Designing a nanobody against holo-[acyl-carrier-protein] synthase

The target is a bacterial holo-[acyl-carrier-protein] synthase: MKIFLGNDICEIERIGEVFSKYGKKFLTRTFTELEIKYCLSNPNLTAQRLAVRFAVKEAVSKALGVGINKLGWDKGINWKDVEVVRGDNGAVKTRLFNKAKAFEEKLGINEWAVSVSHSRTDALATVIGYSSFPS

The starting binder is a 113-residue nanobody: QVQLQESGGGLVQPGGSLRLSCAASGTIANLELMGWYRQAPGKERELVASIFRDGLAFYAESVEGRFTISRDNVKNTLYLQMNSLKPEDTAMYYCRDIFNKSWGQGTQVTVSS

Co-folded model of the target and the binder:
Amino acid sequence: MKIFLGNDICEIERIGEVFSKYGKKFLTRTFTELEIKYCLSNPNLTAQRLAVRFAVKEAVSKALGVGINKLGWDKGINWKDVEVVRGDNGAVKTRLFNKAKAFEEKLGINEWAVSVSHSRTDALATVIGYSSFPS
Amino acid sequence: QVQLQESGGGLVQPGGSLRLSCAASGTIANLELMGWYRQAPGKERELVASIFRDGLAFYAESVEGRFTISRDNVKNTLYLQMNSLKPEDTAMYYCRDIFNKSWGQGTQVTVSS
């Protein structure tokens, strides 16, 4: 079985500073509507929740081996191509769209294991893409 | 500092409507992202709806289709039109300037049952 591993660590305070400084531009360029609604829903946890989602998106880009599109690079994925969602029991899951979905299919990935954690200061995400069946 | 004052709360029957207002005054920042939150007894304060200065809005699933957030940027006033009210909408409703983390005093909405 071939697996595709990515991880990322993200400073919560730094995400909070970017959120405060760039506001709408940061939120709407980086996060989906569903993610924004969730992160804003508890006013005491906004920066933490944003940092976790940011770390997952970075981790997925690393697992796909392509990076996130930026100035001077357009062969990767976009921030909103990866959406972090909560499962029925509060488990963190991810959904891929557009370029990220295309890379997922090219690599034969049909399942993602996602684990997130945080301290007071940092958010960590680890993702594993794999195939759960031979097709 | 921004001062936020809510108004428009009250007692209403199930299925009824209310319109909440929030007036911003004092040292007015850009008020880029404003929101309505609510807190029922024994529960945490939760987002109801939020709106950017340009009108882009987000709604909690529990109120989508029933509530409409809007704003008047000339008057620095935030509104929440609440239709088809249910007993579970009973809460203290708070206006918030989200980026400056400022809260209003709240206005009580009670849907009688």
């Amino acid at each position: 079985m071939k697996i595709f591993l990515g991880n990322d660590i993200c400073e919560i305070e730094r995400i909070g500073e970017v959120f405060s400084k760039y506001g709408k531009k940061f939120l709407t360029r980086t996060f989906t509507e569903l993610e924004i609604k969730y992160c804003l829903s508890n006013p005491n946890l906004t920066a933490q929740r944003l940092a976790v989602r940011f770390a997952v998106k970075e981790a997925v880009s690393k697992a796909l081996g392509v990076g996130i599109n930026k100035l001077g690079w357009d062969k990767g994925i976009n921030w909103k191509d990866v959406e972090v969602v909560r499962g029925d029991n509060g488990a963190v899951k991810t959904r891929l769209f557009n370029k990220a979905k295309a890379f997922e299919e090219k690599l034969g990935i049909n399942e993602w294991a996602v684990s997130v954690s945080h301290s007071r200061t940092d958010a960590l995400a680890t993702v594993i893409g794999y195939s759960s069946f031979p097709s | 500092q921004v001062q936020l004052q809510e108004s428009g709360g009250g007692l209403v029957q199930p299925g009824g409507s209310l319109r909440l207002s929030c007036a911003a005054s004092g040292t007015i920042a850009n008020l880029e992202l404003m929101g309505w939150y609510r807190q029922a007894p024994g529960k945490e304060r939760e987002l109801v709806a939020s709106i950017f200065r340009d009108g882009l809005a987000f709604y909690a699933e529990s109120v989508e289709g029933r509530f409409t957030i809007s704003r008047d940027n000339v008057k620095n006033t935030l509104y929440l039109q609440m239709n088809s009210l249910k007993p579970e909408d009973t809460a203290m409703y708070y206006c918030r300037d989200i980026f400056n983390k400022s809260w209003g005093q709240g206005t009580q909405v009670t849907v009688s049952s």

Residues are numbered sequentially along each chain, without an antibody numbering scheme. The site is mostly helical. On one side, the target's Phe19, Gly23 and Lys24 meet the binder's CDR2 and CDR3 loops. On the other, the target's stretch from Glu33 to Pro43 meets CDR1, CDR2 and the framework.

All structures and binding effects here are computed, not measured. Each variant makes one substitution in the template, meaning the best design so far.

1. The first substitution is Phe58 to Gly in CDR2, where the ring rests against the target's Glu33, Ile36 and Lys37. In comparison to the template, the variant shows a predicted loss of affinity. It has no reliable docked position, probably because removing the side chain leaves this helical face uncovered and loosens the binder's backbone.

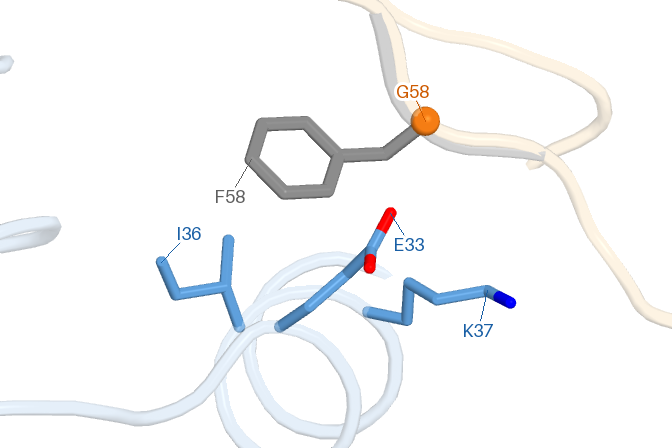
Phe58 to Gly, overlaid on the template's pose by target Glu33, Ile36 and Lys37, with the old side chain gray, the new orange and target residues blue. These views use one predicted model apiece and draw its polar contacts as dashes; a bond that most other predictions lack is treated as absent in the text.

2. Phe52 to Asn replaces a CDR2 ring that lies against the target's Lys24. The model says this weakens the interface. The complex is too uncertain to read contacts from, but a small amide is likely a poor partner for lysine's long hydrocarbon stem.

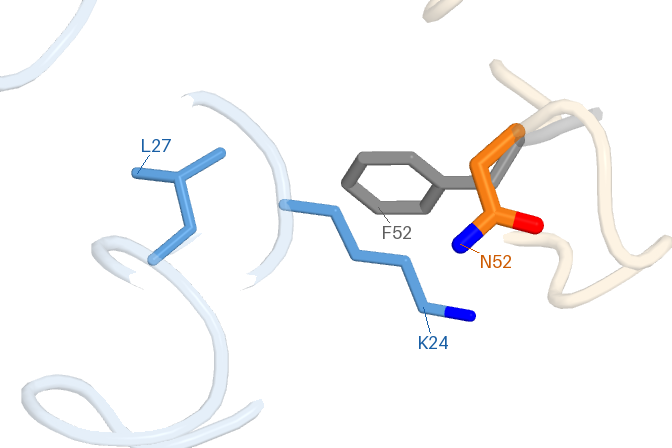
Phe52 to Asn, overlaid on the template's pose by target Lys24 and Leu27.

3. Phe58 to Ile puts a branched aliphatic side chain where the ring meets the target's Glu33, Ile36 and Lys37. Modelled in complex, the variant is seemingly a much stronger binder, and it becomes the template. Ile58 keeps the target's Ile36 and Lys37 but leaves Glu33, and the binder's Glu64 loses its salt bridge to Lys37. A compact hydrophobic group may simply fit this helix better.

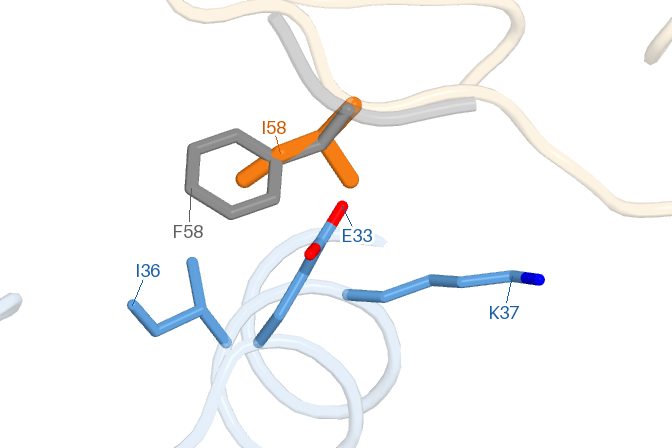
Phe58 to Ile, with target Glu33, Ile36 and Lys37.

4. Phe52 to Leu changes a ring that now touches the target's Thr28 as well as Lys24. Relative to the template, predicted affinity drops sharply, and the binder cannot be placed with confidence. Hydrophobicity alone seems insufficient here, which suggests that the ring's flat shape matters.

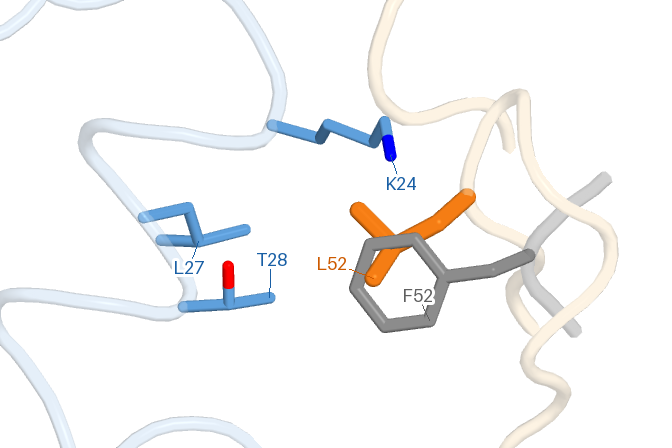
Phe52 to Leu, with target Lys24, Leu27 and Thr28.

5. Ile58 to Arg brings a long, charged side chain to the spot against the target's Ile36 and Lys37. The model says this greatly weakens the interface, and it finds no dependable pose. Although the target's Glu33 is nearby, arginine would also put a positive charge beside Lys37 and give up snug nonpolar packing.

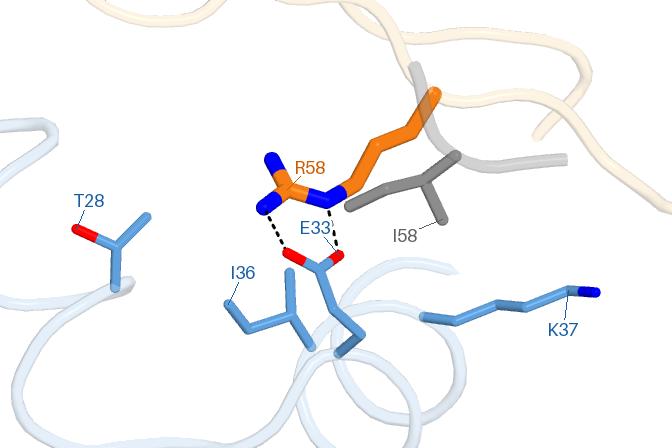
Ile58 to Arg, with target Thr28, Glu33, Ile36 and Lys37.

6. Glu32 to Asp shortens a CDR1 side chain that only grazes the target's Lys24. The modelled variant appears to be a stronger binder and is carried forward. Asp32 makes no consistent contact with the target, and the binder's Phe52 loses touch with target Thr28, so the contacts do not explain the gain.

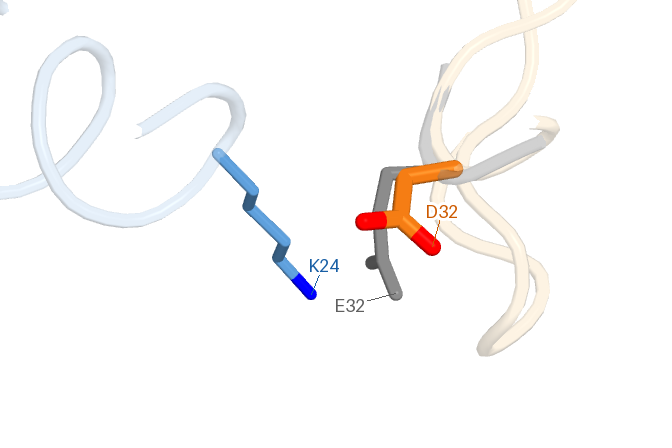
Glu32 to Asp, with target Lys24.

7. Ile58 to Phe restores the original ring against the target's Ile36 and Lys37, this time with Asp32 in the binder. Compared with the template, the variant shows a large predicted loss of affinity. The ring reaches target Glu33 again, the binder's Phe52 regains target Thr28, and the binder's Glu64 re-forms its salt bridge to Lys37. More contacts need not mean a better design: isoleucine's fit apparently matters more in both backgrounds.

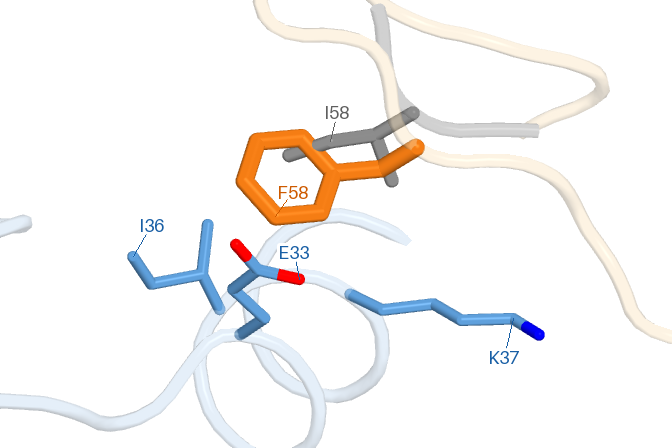
Ile58 to Phe, with target Glu33, Ile36 and Lys37.

8. Ile98 to Met alters a CDR3 residue that sits against the target's Phe19. According to the model, the interface becomes much weaker. Met98 only brushes the target's Phe19 and Leu40. The binder's Leu33 and Leu56 pick up target Phe19 and Lys24 respectively, while its Phe99 loses target Leu27. A flexible, unbranched chain probably supports this part of CDR3 less well.

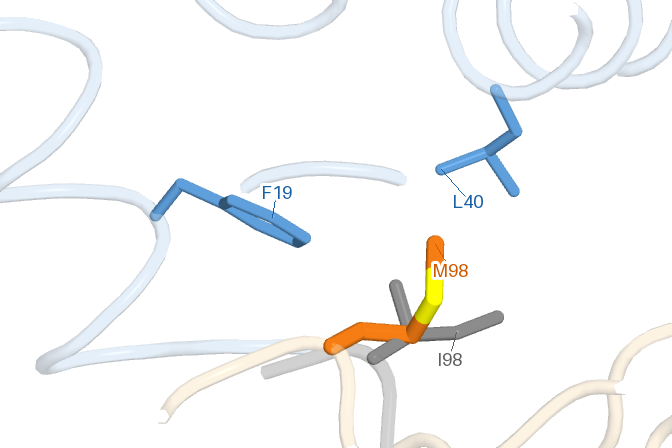
Ile98 to Met, with target Phe19 and Leu40.

9. Asp54 to Gly removes a CDR2 side chain that both leans on the target's Lys24 and forms a salt bridge with it. In the modelled complex, the variant looks like a weaker binder. Gly54 hardly reaches Lys24, and although the binder's Phe52 recovers target Thr28, that seems not to repay the lost charge pair.

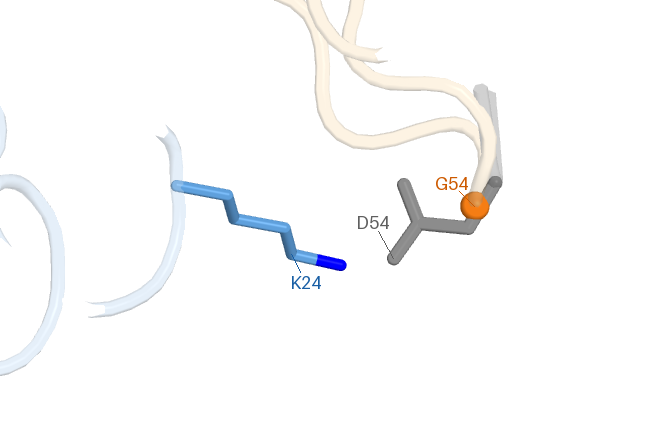
Asp54 to Gly, with target Lys24.

10. Ile98 to Leu keeps the size of the residue facing the target's Phe19 but moves its branch point outward. Predicted affinity falls relative to the template. Leu98 settles on target Leu40 instead, and, as with methionine, the binder's Leu33 gains target Phe19 while its Phe99 loses target Leu27. Branching next to the backbone may be what holds position 98 against Phe19.

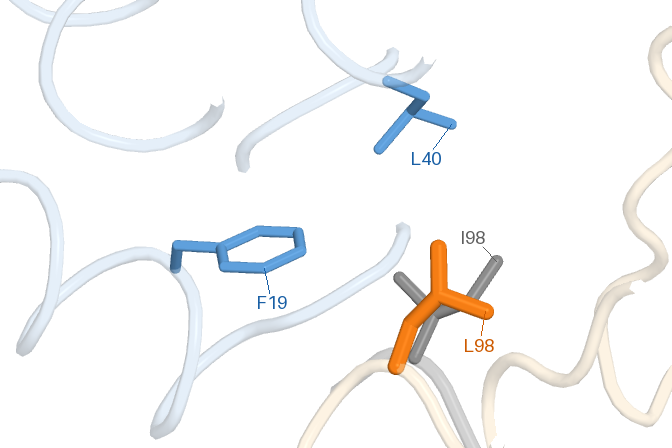
Ile98 to Leu, with target Phe19 and Leu40.

11. Leu33 to Asp puts an acid in CDR1, where the leucine makes only glancing contact with the target's Leu27 and Leu40. The model says this severely weakens the interface, leaving no trustworthy pose. Even a lightly engaged residue can face nonpolar surroundings, and burying a charge there is likely costly.

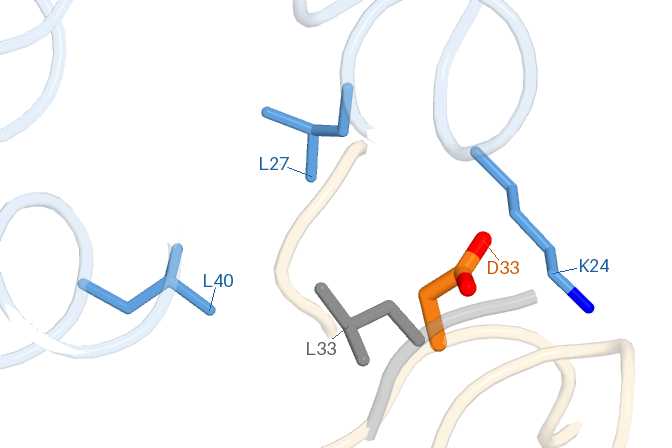
Leu33 to Asp, overlaid on the template's pose by target Lys24, Leu27 and Leu40.

12. Phe99 to Ile replaces a CDR3 ring that covers the target's Phe19, Gly23 and Leu27, at a position with a backbone hydrogen bond to target Ser20. The variant is seemingly a stronger binder in the model and becomes the template. Ile99 nestles against Phe19 and Ser20 without that bond. Meanwhile the binder's Asp32 gains a hydrogen bond to the backbone of target Lys24, and its Leu33 reaches Phe19. The smaller side chain may let CDR1 settle closer.

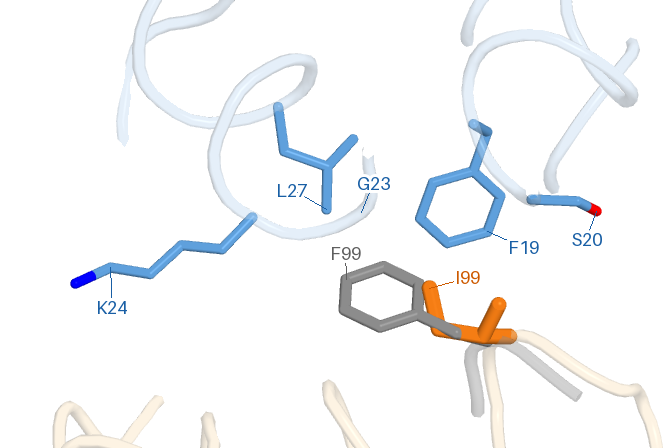
Phe99 to Ile, with target Phe19, Ser20, Gly23, Lys24 and Leu27.

13. Tyr59 to Trp enlarges a CDR2 residue whose backbone hydrogen-bonds to the target's Lys37. In comparison to the template, the variant shows a predicted loss of affinity. The bond disappears and Trp59 scarcely meets Lys37, perhaps because making room for the double ring shifts the binder's backbone.

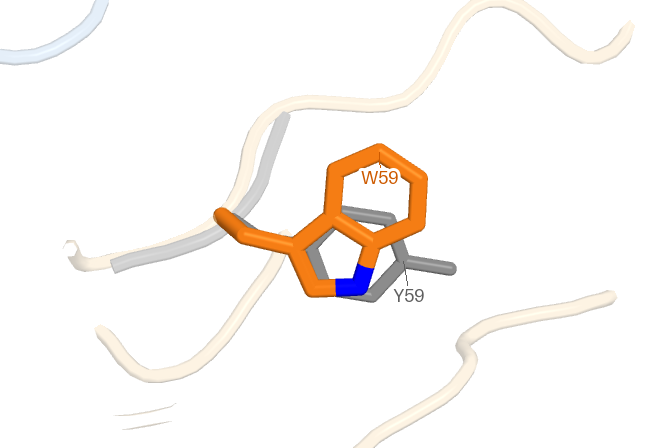
Close-up of Tyr59 to Trp.

14. Phe52 to Trp widens the ring that currently spans the target's Lys24, Leu27 and Thr28. The model says this weakens the interface. Trp52 keeps Lys24 and Leu27 but trades Thr28 for Gly23, and the binder's Asp32 loses its bond to the Lys24 backbone. An aromatic ring seems to preserve docking where asparagine and leucine do not, but this one may crowd its neighbours.

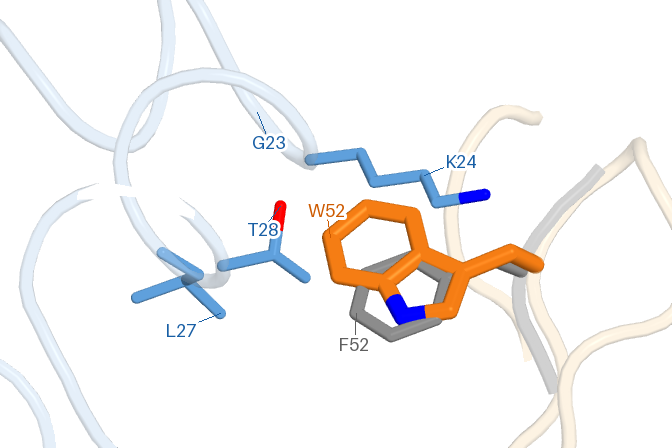
Phe52 to Trp, with target Gly23, Lys24, Leu27 and Thr28.

15. Tyr59 to Phe removes the hydroxyl from the residue that holds the target's Lys37 through its backbone. Modelled with the target, the variant is seemingly no different as a binder, so Tyr59 stays. The hydrogen bond survives, suggesting that the hydroxyl is dispensable as long as the backbone stays put.

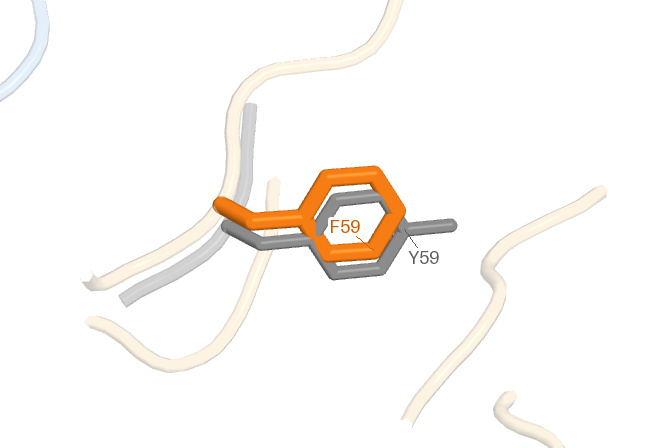
Close-up of Tyr59 to Phe.

16. Ile98 to Val trims one carbon from the side chain against the target's Phe19. Predicted affinity is about the same as the template's, and Ile98 is kept. Val98 still rests on Phe19. Valine branches next to the backbone, as isoleucine does and leucine and methionine do not, which supports the idea that this shape matters.

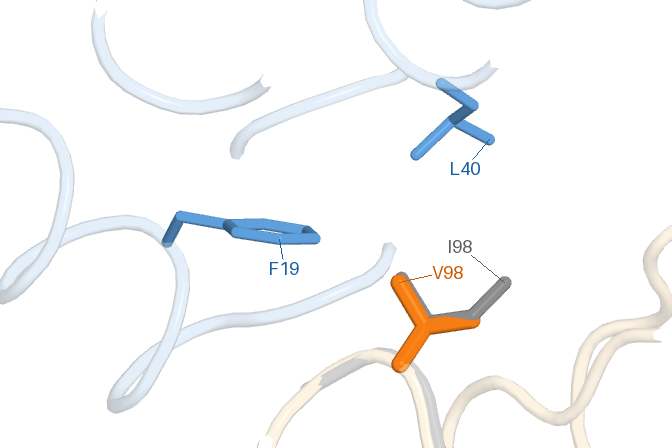
Ile98 to Val, with target Phe19 and Leu40.

17. Leu33 to Phe enlarges a CDR1 residue that now packs against the target's Phe19 and Leu40. The model says this leaves the interface about as strong, and Leu33 remains. Phe33 adds target Leu27 and the binder's Glu64 regains its salt bridge to target Lys37, but the binder's Asp32 loses its bond to target Lys24. These changes may cancel, at a position that seems to accept either hydrophobic shape.

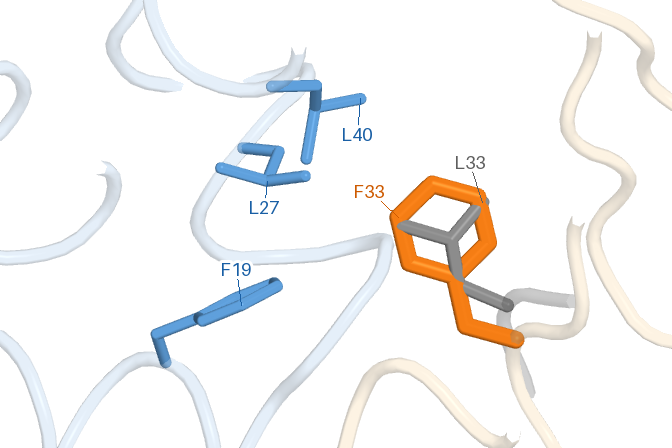
Leu33 to Phe, with target Phe19, Leu27 and Leu40.

The best design overall is variant 12, which combines Phe58 to Ile, Glu32 to Asp and Phe99 to Ile. Its interface is modelled with confidence, and it is predicted to bind far better than the starting nanobody.

Its sequence is: QVQLQESGGGLVQPGGSLRLSCAASGTIANLDLMGWYRQAPGKERELVASIFRDGLAIYAESVEGRFTISRDNVKNTLYLQMNSLKPEDTAMYYCRDIINKSWGQGTQVTVSS

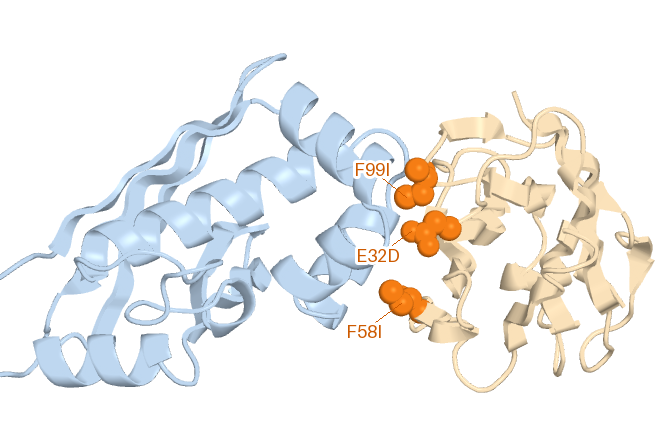
The final complex, with the target pale blue, the binder pale orange and the side chains that differ from the start as orange spheres.

So what does this target want? The predictions favor compact, branched hydrophobic side chains against its helices. On the binder, that means isoleucine at 58 for the target's Ile36 and Lys37, isoleucine or valine at 98 for Phe19, and isoleucine at 99 for Phe19 and Ser20. Binder position 33 takes leucine or phenylalanine, facing the target's Phe19 and Leu40.

Around the target's Lys24, the predictions favor binder Phe52 for packing, Asp54 for the salt bridge and Asp32, which bonds to the lysine's backbone in the final model. Binder position 59 can be tyrosine or phenylalanine, keeping its backbone bond to target Lys37. The binder's framework residues Tyr37, Glu44, Leu47 and Trp103 hold the target's Leu40 to Pro43 in both the starting and final models, though none is varied here.

The predictions argue against aspartate at binder position 33, glycine at 54 or 58, arginine or phenylalanine at 58, methionine or leucine at 98, tryptophan at 52 or 59, and losing the ring at 52. On this surface, they tend to favor a well-fitted side chain over a bigger one that touches more.